# Designing a minibinder for a DUF5615 domain-containing protein

The target is a DUF5615 domain-containing protein from the Bacteroidota/Chlorobiota group.

Target sequence: MNWLVDAQLPPHLCKWLKIKGDYCIHVSELPSGIQLPDETLWQYAKKENLIIISKDRDFFDFSILRGSPPQILYINVGNCSNDRLLKIMNHVWKETIKAFAAGNSLVIITQSGIQKF

Starting binder sequence: MSEEERRELVEELFDVAKEVLRRVRSGASDEAILEAVERALKIAKRIKENPLEDEVLRAKVSLQLLVLLRVAEKMGDRKFEGIIEALKKVAQ

Modelled complex:
């Protein structure tokens, strides 16, 4: 799977995804990337067939209103360390990947698991 | 109410919430979207009146309510104001 990691998420998340064998780009790697509007990032991910990983409610709202493409992985874990985030993600990752492969537009990761839409 | 009956209500809520999203994404009328959100709210009220013992299931219900609330808020029409207030109450 091919991922676009939003600016609010740590760049080492891209490293974690690449170790799993996936393509990943962090928004900071795009031209003017951190300054790009969320609509522009959404359209870019749609064109390039990327799944957006984000904590930003705008991408949650886009998915609710528009569906996929692009598919959205919304991180809704509250205040937690990067180590705890990766622990949660490791725990749910198989189920998350299966959900996207089944065609779900949105996967939400919380401290208690995932939900798919 | 039995715990199995509570789980059935939760599954019904999930099904109706999926229907709400289907209507939004397909460009259904505000009235059709509101109808589905109202059905979901009715189920959510019953779940609140018959509290779940399963903490994971409670968290899943809370997330479904968040999705429904965001749909209602993003419609941006006054006819959703009443259901926004009701959803906030149930989510408390």
């Amino acid at each position: 799977m091919n991922w676009l990691v939003d600016a609010q998420l740590p760049p080492h998340l891209c490293k974690w995804l690449k170790i799993k064998g996936d393509y990943c780009i962090h928004v900071s790697e795009l031209p003017s990337g951190i300054q790009l509007p969320d609509e522009t990032l959404w359209q870019y991910a749609k064109k390039e067939n990327l799944i957006i990983i984000s904590k930003d409610r705008d991408f949650f709202d886009f998915s609710i209103l528009r569906g996929s493409p692009p598919q959205i992985l919304y991180i809704n874990v509250g205040n937690c360390s990067n180590d705890r985030l990766l622990k949660i993600m490791n725990h749910v990752w198989k189920e998350t990947i299966k959900a996207f492969a089944a065609g779900n537009s949105l996967v939400i990761i919380t401290q208690s698991g995932i939900q798919k839409f | 109410m039995s715990e199995e009956e509570r789980r059935e209500l939760v599954e019904e809520l999930f099904d109706v919430a999926k229907e709400v999203l289907r209507r939004v994404r397909s460009g259904a009328s505000d009235e059709a979207i509101l109808e589905a959100v109202e059905r979901a709210l009715k189920i959510a009220k019953r779940i609140k009146e018959n509290p779940l013992e399963d903490e994971v299931l409670r968290a899943k219900v809370s997330l479904q309510l968040l999705v429904l609330l965001r749909v209602a808020e993003k419609m941006g029409d006054r006819k959703f104001e009443g259901i926004i207030e009701a959803l906030k109450k149930v989510a408390q």

All structures and binding outcomes here are computed predictions, untested by experiment.

## Around target S63 to G67 and Q115

Problem: What does R25V+K60S do to the starting binder?

Solution: This variant is predicted to weaken binding and is set aside. R25, on binder helix 1, hydrogen bonds to the backbone of target S63 and I64. Valine's side chain cannot form such bonds and only rests against target R66 and G67. On binder helix 3, S60 still hydrogen bonds to target Q115 but lacks the packing of K60. Either loss could matter.

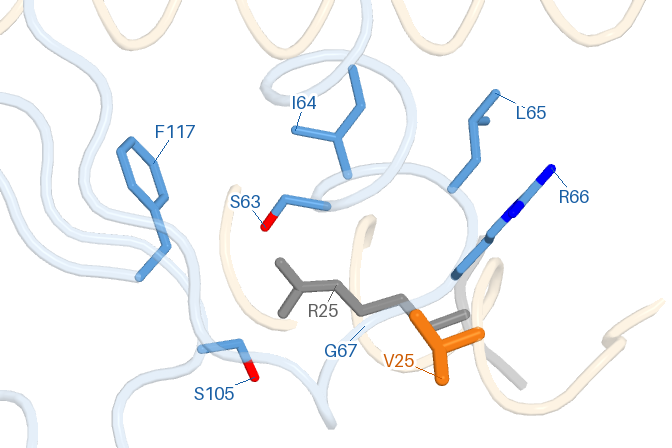
R25V near target S63, I64, R66 and G67, with the old side chain gray, the new one orange and target residues blue. Each close-up shows one of several predicted models, with close polar atoms joined by dashes; some don't hold up in repeat predictions, and the text doesn't count them.

Problem: How does S62E+L63A, on binder helix 3, compare with the starting sequence?

Solution: The pair is expected to enhance affinity. Unlike serine, E62 lies against target T110, while A63 keeps leucine's contact with target Q115 but leaves I108. Binder F14 now meets target Q115 and F117, and binder R25 gains a hydrogen bond to target S105, although binder K60 and Q64 lose theirs to Q115. A smaller residue at 63 may let the helices settle differently. This variant becomes the parent sequence, the base for further changes.

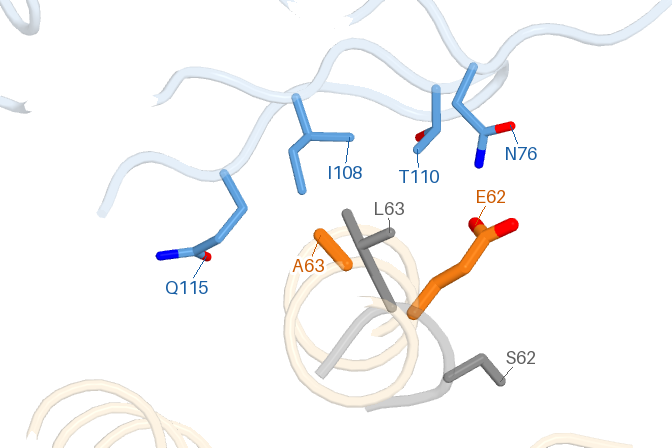
S62E+L63A beside target I108, T110 and Q115.

Problem: What happens when the parent sequence receives R25M+A63K?

Solution: These changes are expected to reduce affinity sharply. No reliable bound arrangement emerges, so any explanation rests on the old contacts. Methionine cannot reproduce arginine's hydrogen bonds to target S63, I64 and S105, and lysine puts length and charge where alanine fits against target Q115.

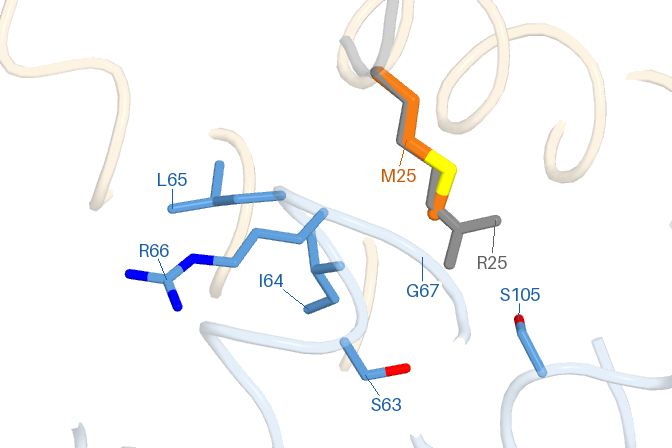
R25M overlaid on the parent's pose, near target S63, I64 and S105.

Problem: How does the binder respond to V24E+K74G?

Solution: Binding is predicted to weaken greatly, and the binder's placement becomes uncertain. In the parent sequence, V24 touches target L65 and K74 forms a salt bridge with target D61. Glutamate brings charge to a nonpolar contact, while glycine removes the bridge and tends to destabilize helices. Both plausibly contribute.

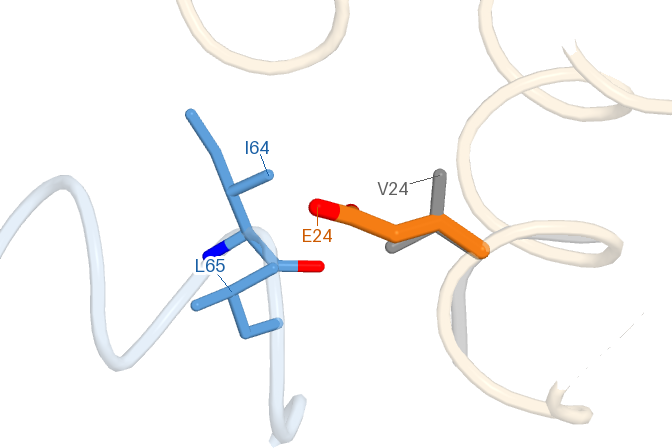
V24E superimposed on the parent's pose, beside target I64 and L65.

## Around target T110 and S112

Problem: What follows from A59T+Q64K on binder helix 3?

Solution: The combination is expected to hurt badly and yields no dependable complex. In the parent sequence, A59 sits against target loop residue S112, and Q64 grazes target Q115 and F117. Branched threonine may suit the helix poorly, or lysine's charge may be unwelcome near F117.

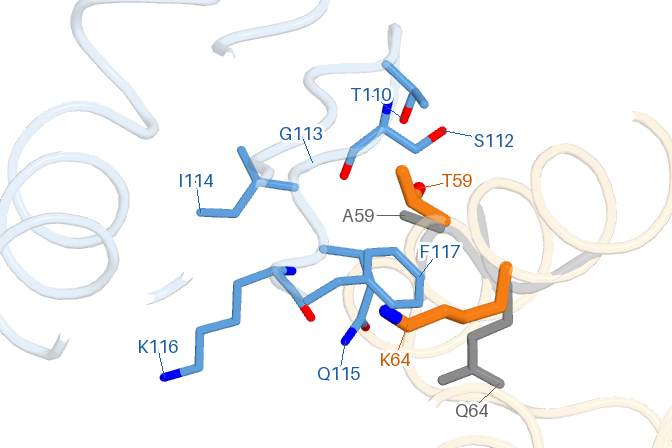
A59T+Q64K laid onto the parent's pose, with target S112, Q115 and F117.

Problem: Where does R25K+E55Q stand relative to the parent sequence?

Solution: It is predicted to weaken binding substantially. Binder K25 keeps the positive charge but only brushes target S63, I64 and S105, without arginine's hydrogen bonds. This suggests that the site favors arginine's broad guanidinium group over charge alone. Binder Q55 also loosens glutamate's contact with target S112, so the causes cannot be separated.

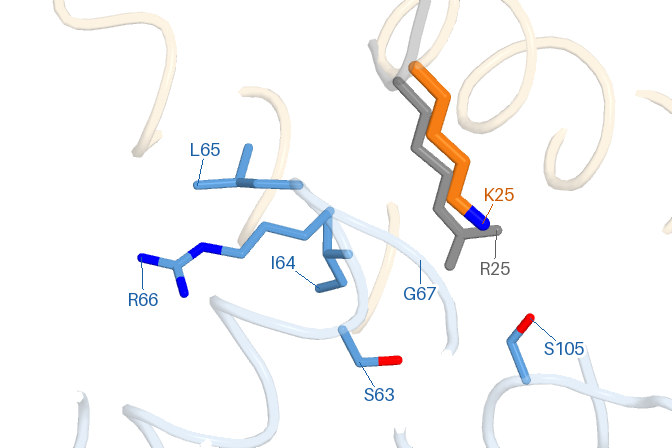
R25K with target S63 through G67 and S105.

Problem: What is the effect of introducing aspartates through E55D+A59D?

Solution: Predicted affinity is essentially unchanged, and the parent sequence stays. Binder D59 adds hydrogen bonds to target T110 and S112, which alanine's side chain cannot make. However, the shorter D55 hardly reaches S112, and binder F14, E62 and L66 lose their respective packing against target Q115, T110 and I108. Gains and losses appear to cancel.

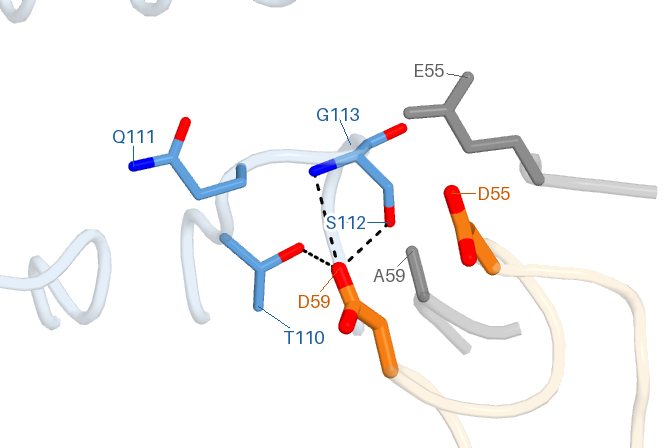
E55D+A59D next to target T110 through G113.

Problem: How do the neighboring tyrosines of E62Y+A63Y fare?

Solution: They are expected to reduce affinity. Binder Y62 loses glutamate's contact with target T110, while Y63 reaches T110 as well as Q115. On binder helix 1, F14 comes away from target Q115 and F117, and L21 also leaves F117. The bulky rings may hold that helix off the target.

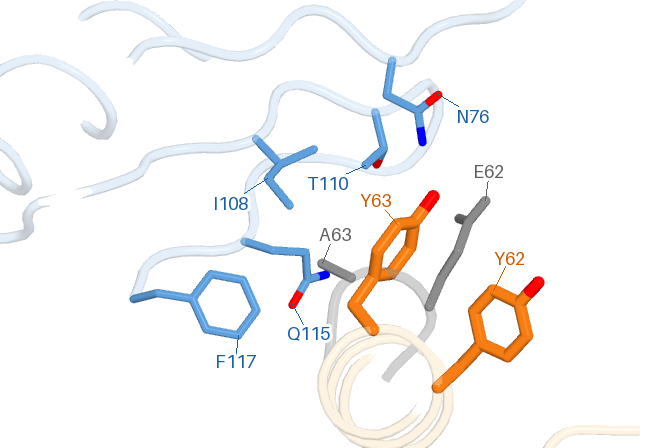
E62Y+A63Y near target T110, Q115 and F117.

## Around target F60 and D61

Problem: What does E62I+R70N do to the interface along binder helix 3?

Solution: This variant is predicted to weaken binding severely, with no trustworthy placement on the target. In the parent sequence, R70 lies across target R57, F60, D61 and I64 and forms a salt bridge with D61, despite the like charge of R57 nearby. Short, neutral asparagine probably cannot replace it. Isoleucine may also disturb the contact between binder position 62 and target T110.

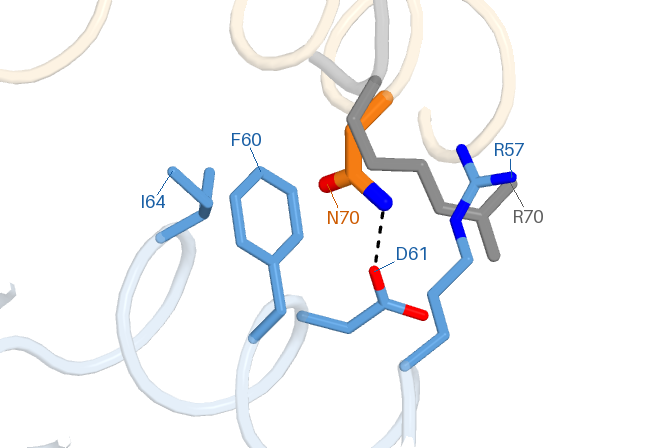
R70N with target R57, F60, D61 and I64.

Problem: V24I+L66V exchanges nonpolar side chains for similar ones. What results?

Solution: The exchange is expected to hurt considerably. Binder I24 touches target L65 just as valine does. Binder L66, however, lies against target F60 and I108, and the shorter V66 holds on to neither. Binder F14 also loses target Q115 and F117, and binder A59 loses target S112. Reduced reach at 66 is the likelier cause, though it is not tested alone.

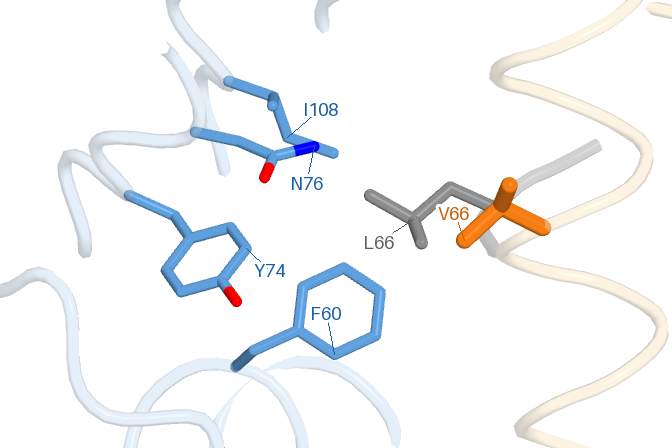
L66V near target F60, Y74 and I108.

Problem: How does K60R+V67K affect the parent sequence?

Solution: It is expected to reduce affinity steeply, leaving the bound structure unresolved. Binder V67 normally nestles against the aromatic rings of target F60 and F117, where burying a charged lysine would probably be costly. The more conservative K60R alters a side chain that leans on target Q115 and may also contribute.

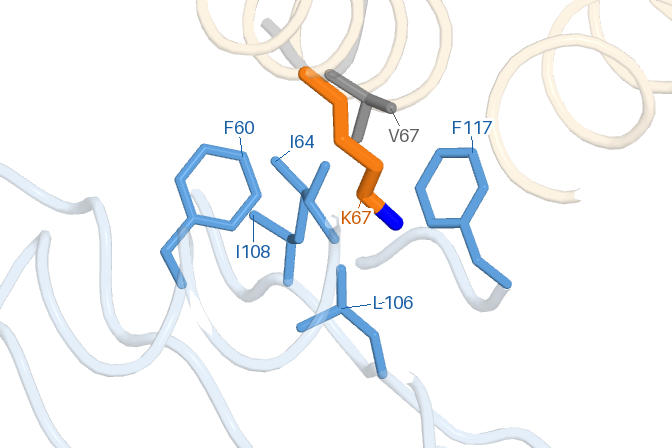
V67K overlaid on the parent's pose, among target F60, I64, I108 and F117.

Problem: What comes of F14L+R70K, which preserves the charge at both positions?

Solution: These changes are predicted to weaken binding markedly, and no convincing complex is modelled. In the parent sequence, F14 covers target Q115, K116 and F117, a surface that the smaller leucine may fill poorly. Lysine at 70 could in principle pair with target D61, but may not match arginine's packing across target F60 and I64.

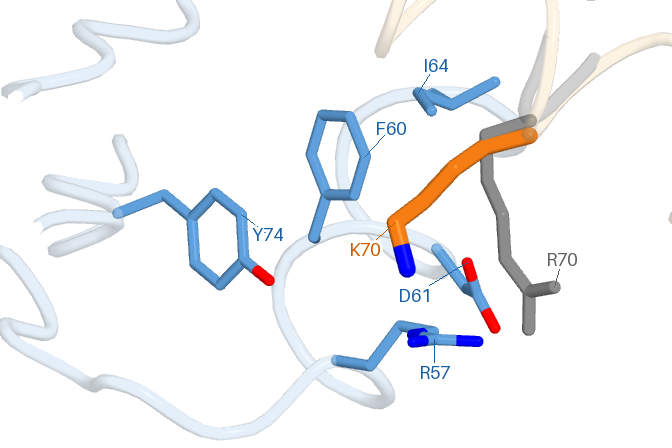
R70K placed on the parent's pose, near target R57, F60, D61 and I64.

## The periphery and binder helix 3

Problem: K18N+V56K changes binder residues that lack steady target contacts. What is the outcome?

Solution: The pair is predicted to strengthen binding and becomes the new parent sequence. N18, on helix 1, only skims target F117, and K56, on helix 3, still has no lasting contact. Binder Q64 regains its hydrogen bond to target Q115. The benefit may be indirect, since the changed residues' own contacts do little to explain it.

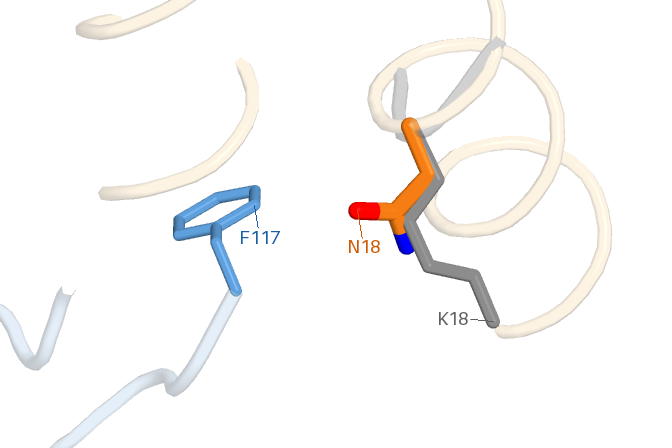
K18N beside target F117.

Problem: How does D15E+E81D compare with this new parent sequence?

Solution: It is expected to leave affinity about the same and is not kept. Binder positions 15, on helix 1, and 81, on helix 4, retain their negative charge and make no stable target contact before or after.

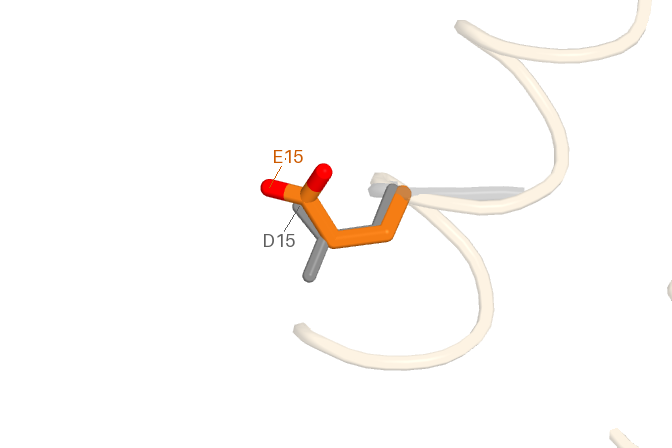
D15E, with no target residue close enough to draw.

Problem: What if the variant is D15E+E31D instead?

Solution: Predicted binding again holds level, so the parent sequence remains. Like position 15, position 31 on binder helix 2 does not consistently engage the target with either acidic residue, which probably explains the tolerance.

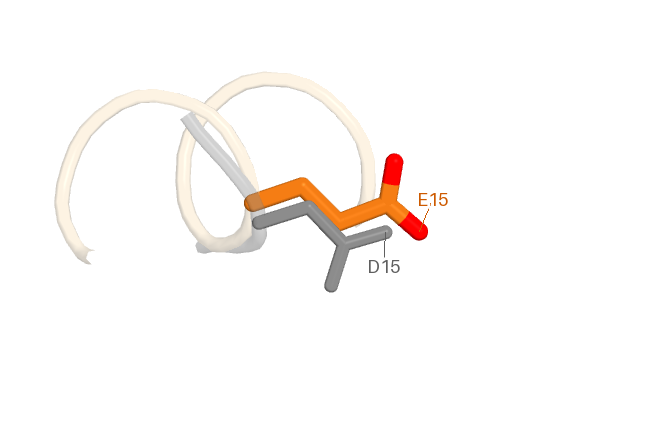
D15E on the binder, with no target residue within drawing range.

Problem: What does A63T+R70N do on binder helix 3?

Solution: This variant is expected to hurt greatly. Binder T63 adds target F117 to alanine's contacts with I108 and Q115. Binder N70 still touches target F60 and I64, but trades the D61 salt bridge for a hydrogen bond. Elsewhere, binder E73 forms a salt bridge with target R57 and binder V67 reaches target I64, while binder F14 loses target Q115 and binder A59 loses target S112 and G113. The new contacts apparently fail to compensate. Both variants containing R70N fare very poorly, which points toward a need for arginine without isolating it.

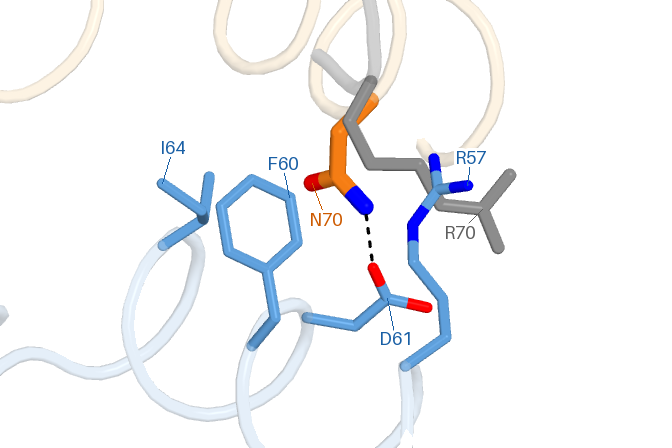
R70N alongside target R57, F60, D61 and I64.

## The whole interface

The best design overall carries K18N+V56K+S62E+L63A, which together are expected to enhance affinity greatly over the starting binder.

Final sequence: MSEEERRELVEELFDVANEVLRRVRSGASDEAILEAVERALKIAKRIKENPLEDEKLRAKVEAQLLVLLRVAEKMGDRKFEGIIEALKKVAQ

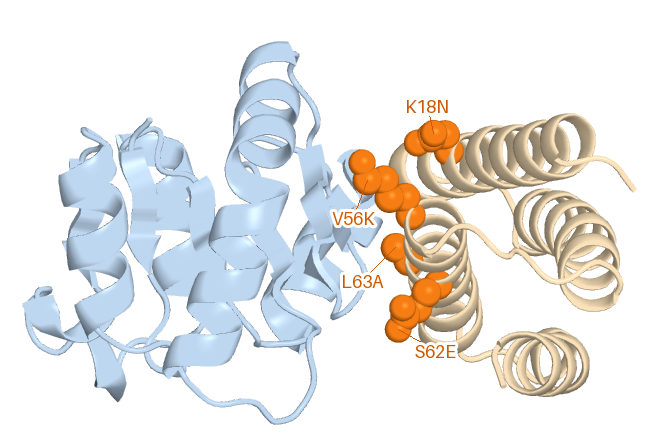
The final complex, with the target pale blue, the binder pale orange and side chains that differ from the start as orange spheres.

The predictions favor a binder that presents a nonpolar face from helices 1 and 3. On helix 1, aromatic F14 covers target Q115 and F117, L21 meets target I64 and F117, and V24 meets target L65. On helix 3, L66 reaches target F60, Y74 and I108, while V67 rests on target F60 and F117. A small alanine at 63, introduced together with E62 against target T110, appears to suit the target's strands.

Polar contacts complete this face. Binder R25 hydrogen bonds to target S105 and the backbone of S63 and I64, binder Q64 hydrogen bonds to target Q115, and binder R70 and K74 form salt bridges with target D61. N18 and K56 are favored as a pair, despite little direct contact.

Because every variant pairs its changes, advice on single positions is an inference. The predictions argue against replacing R25 or R70, even with lysine, putting charge at binder positions 24 or 67, shortening L66, or enlarging A63. They are largely indifferent to the acidic swaps tried away from the interface.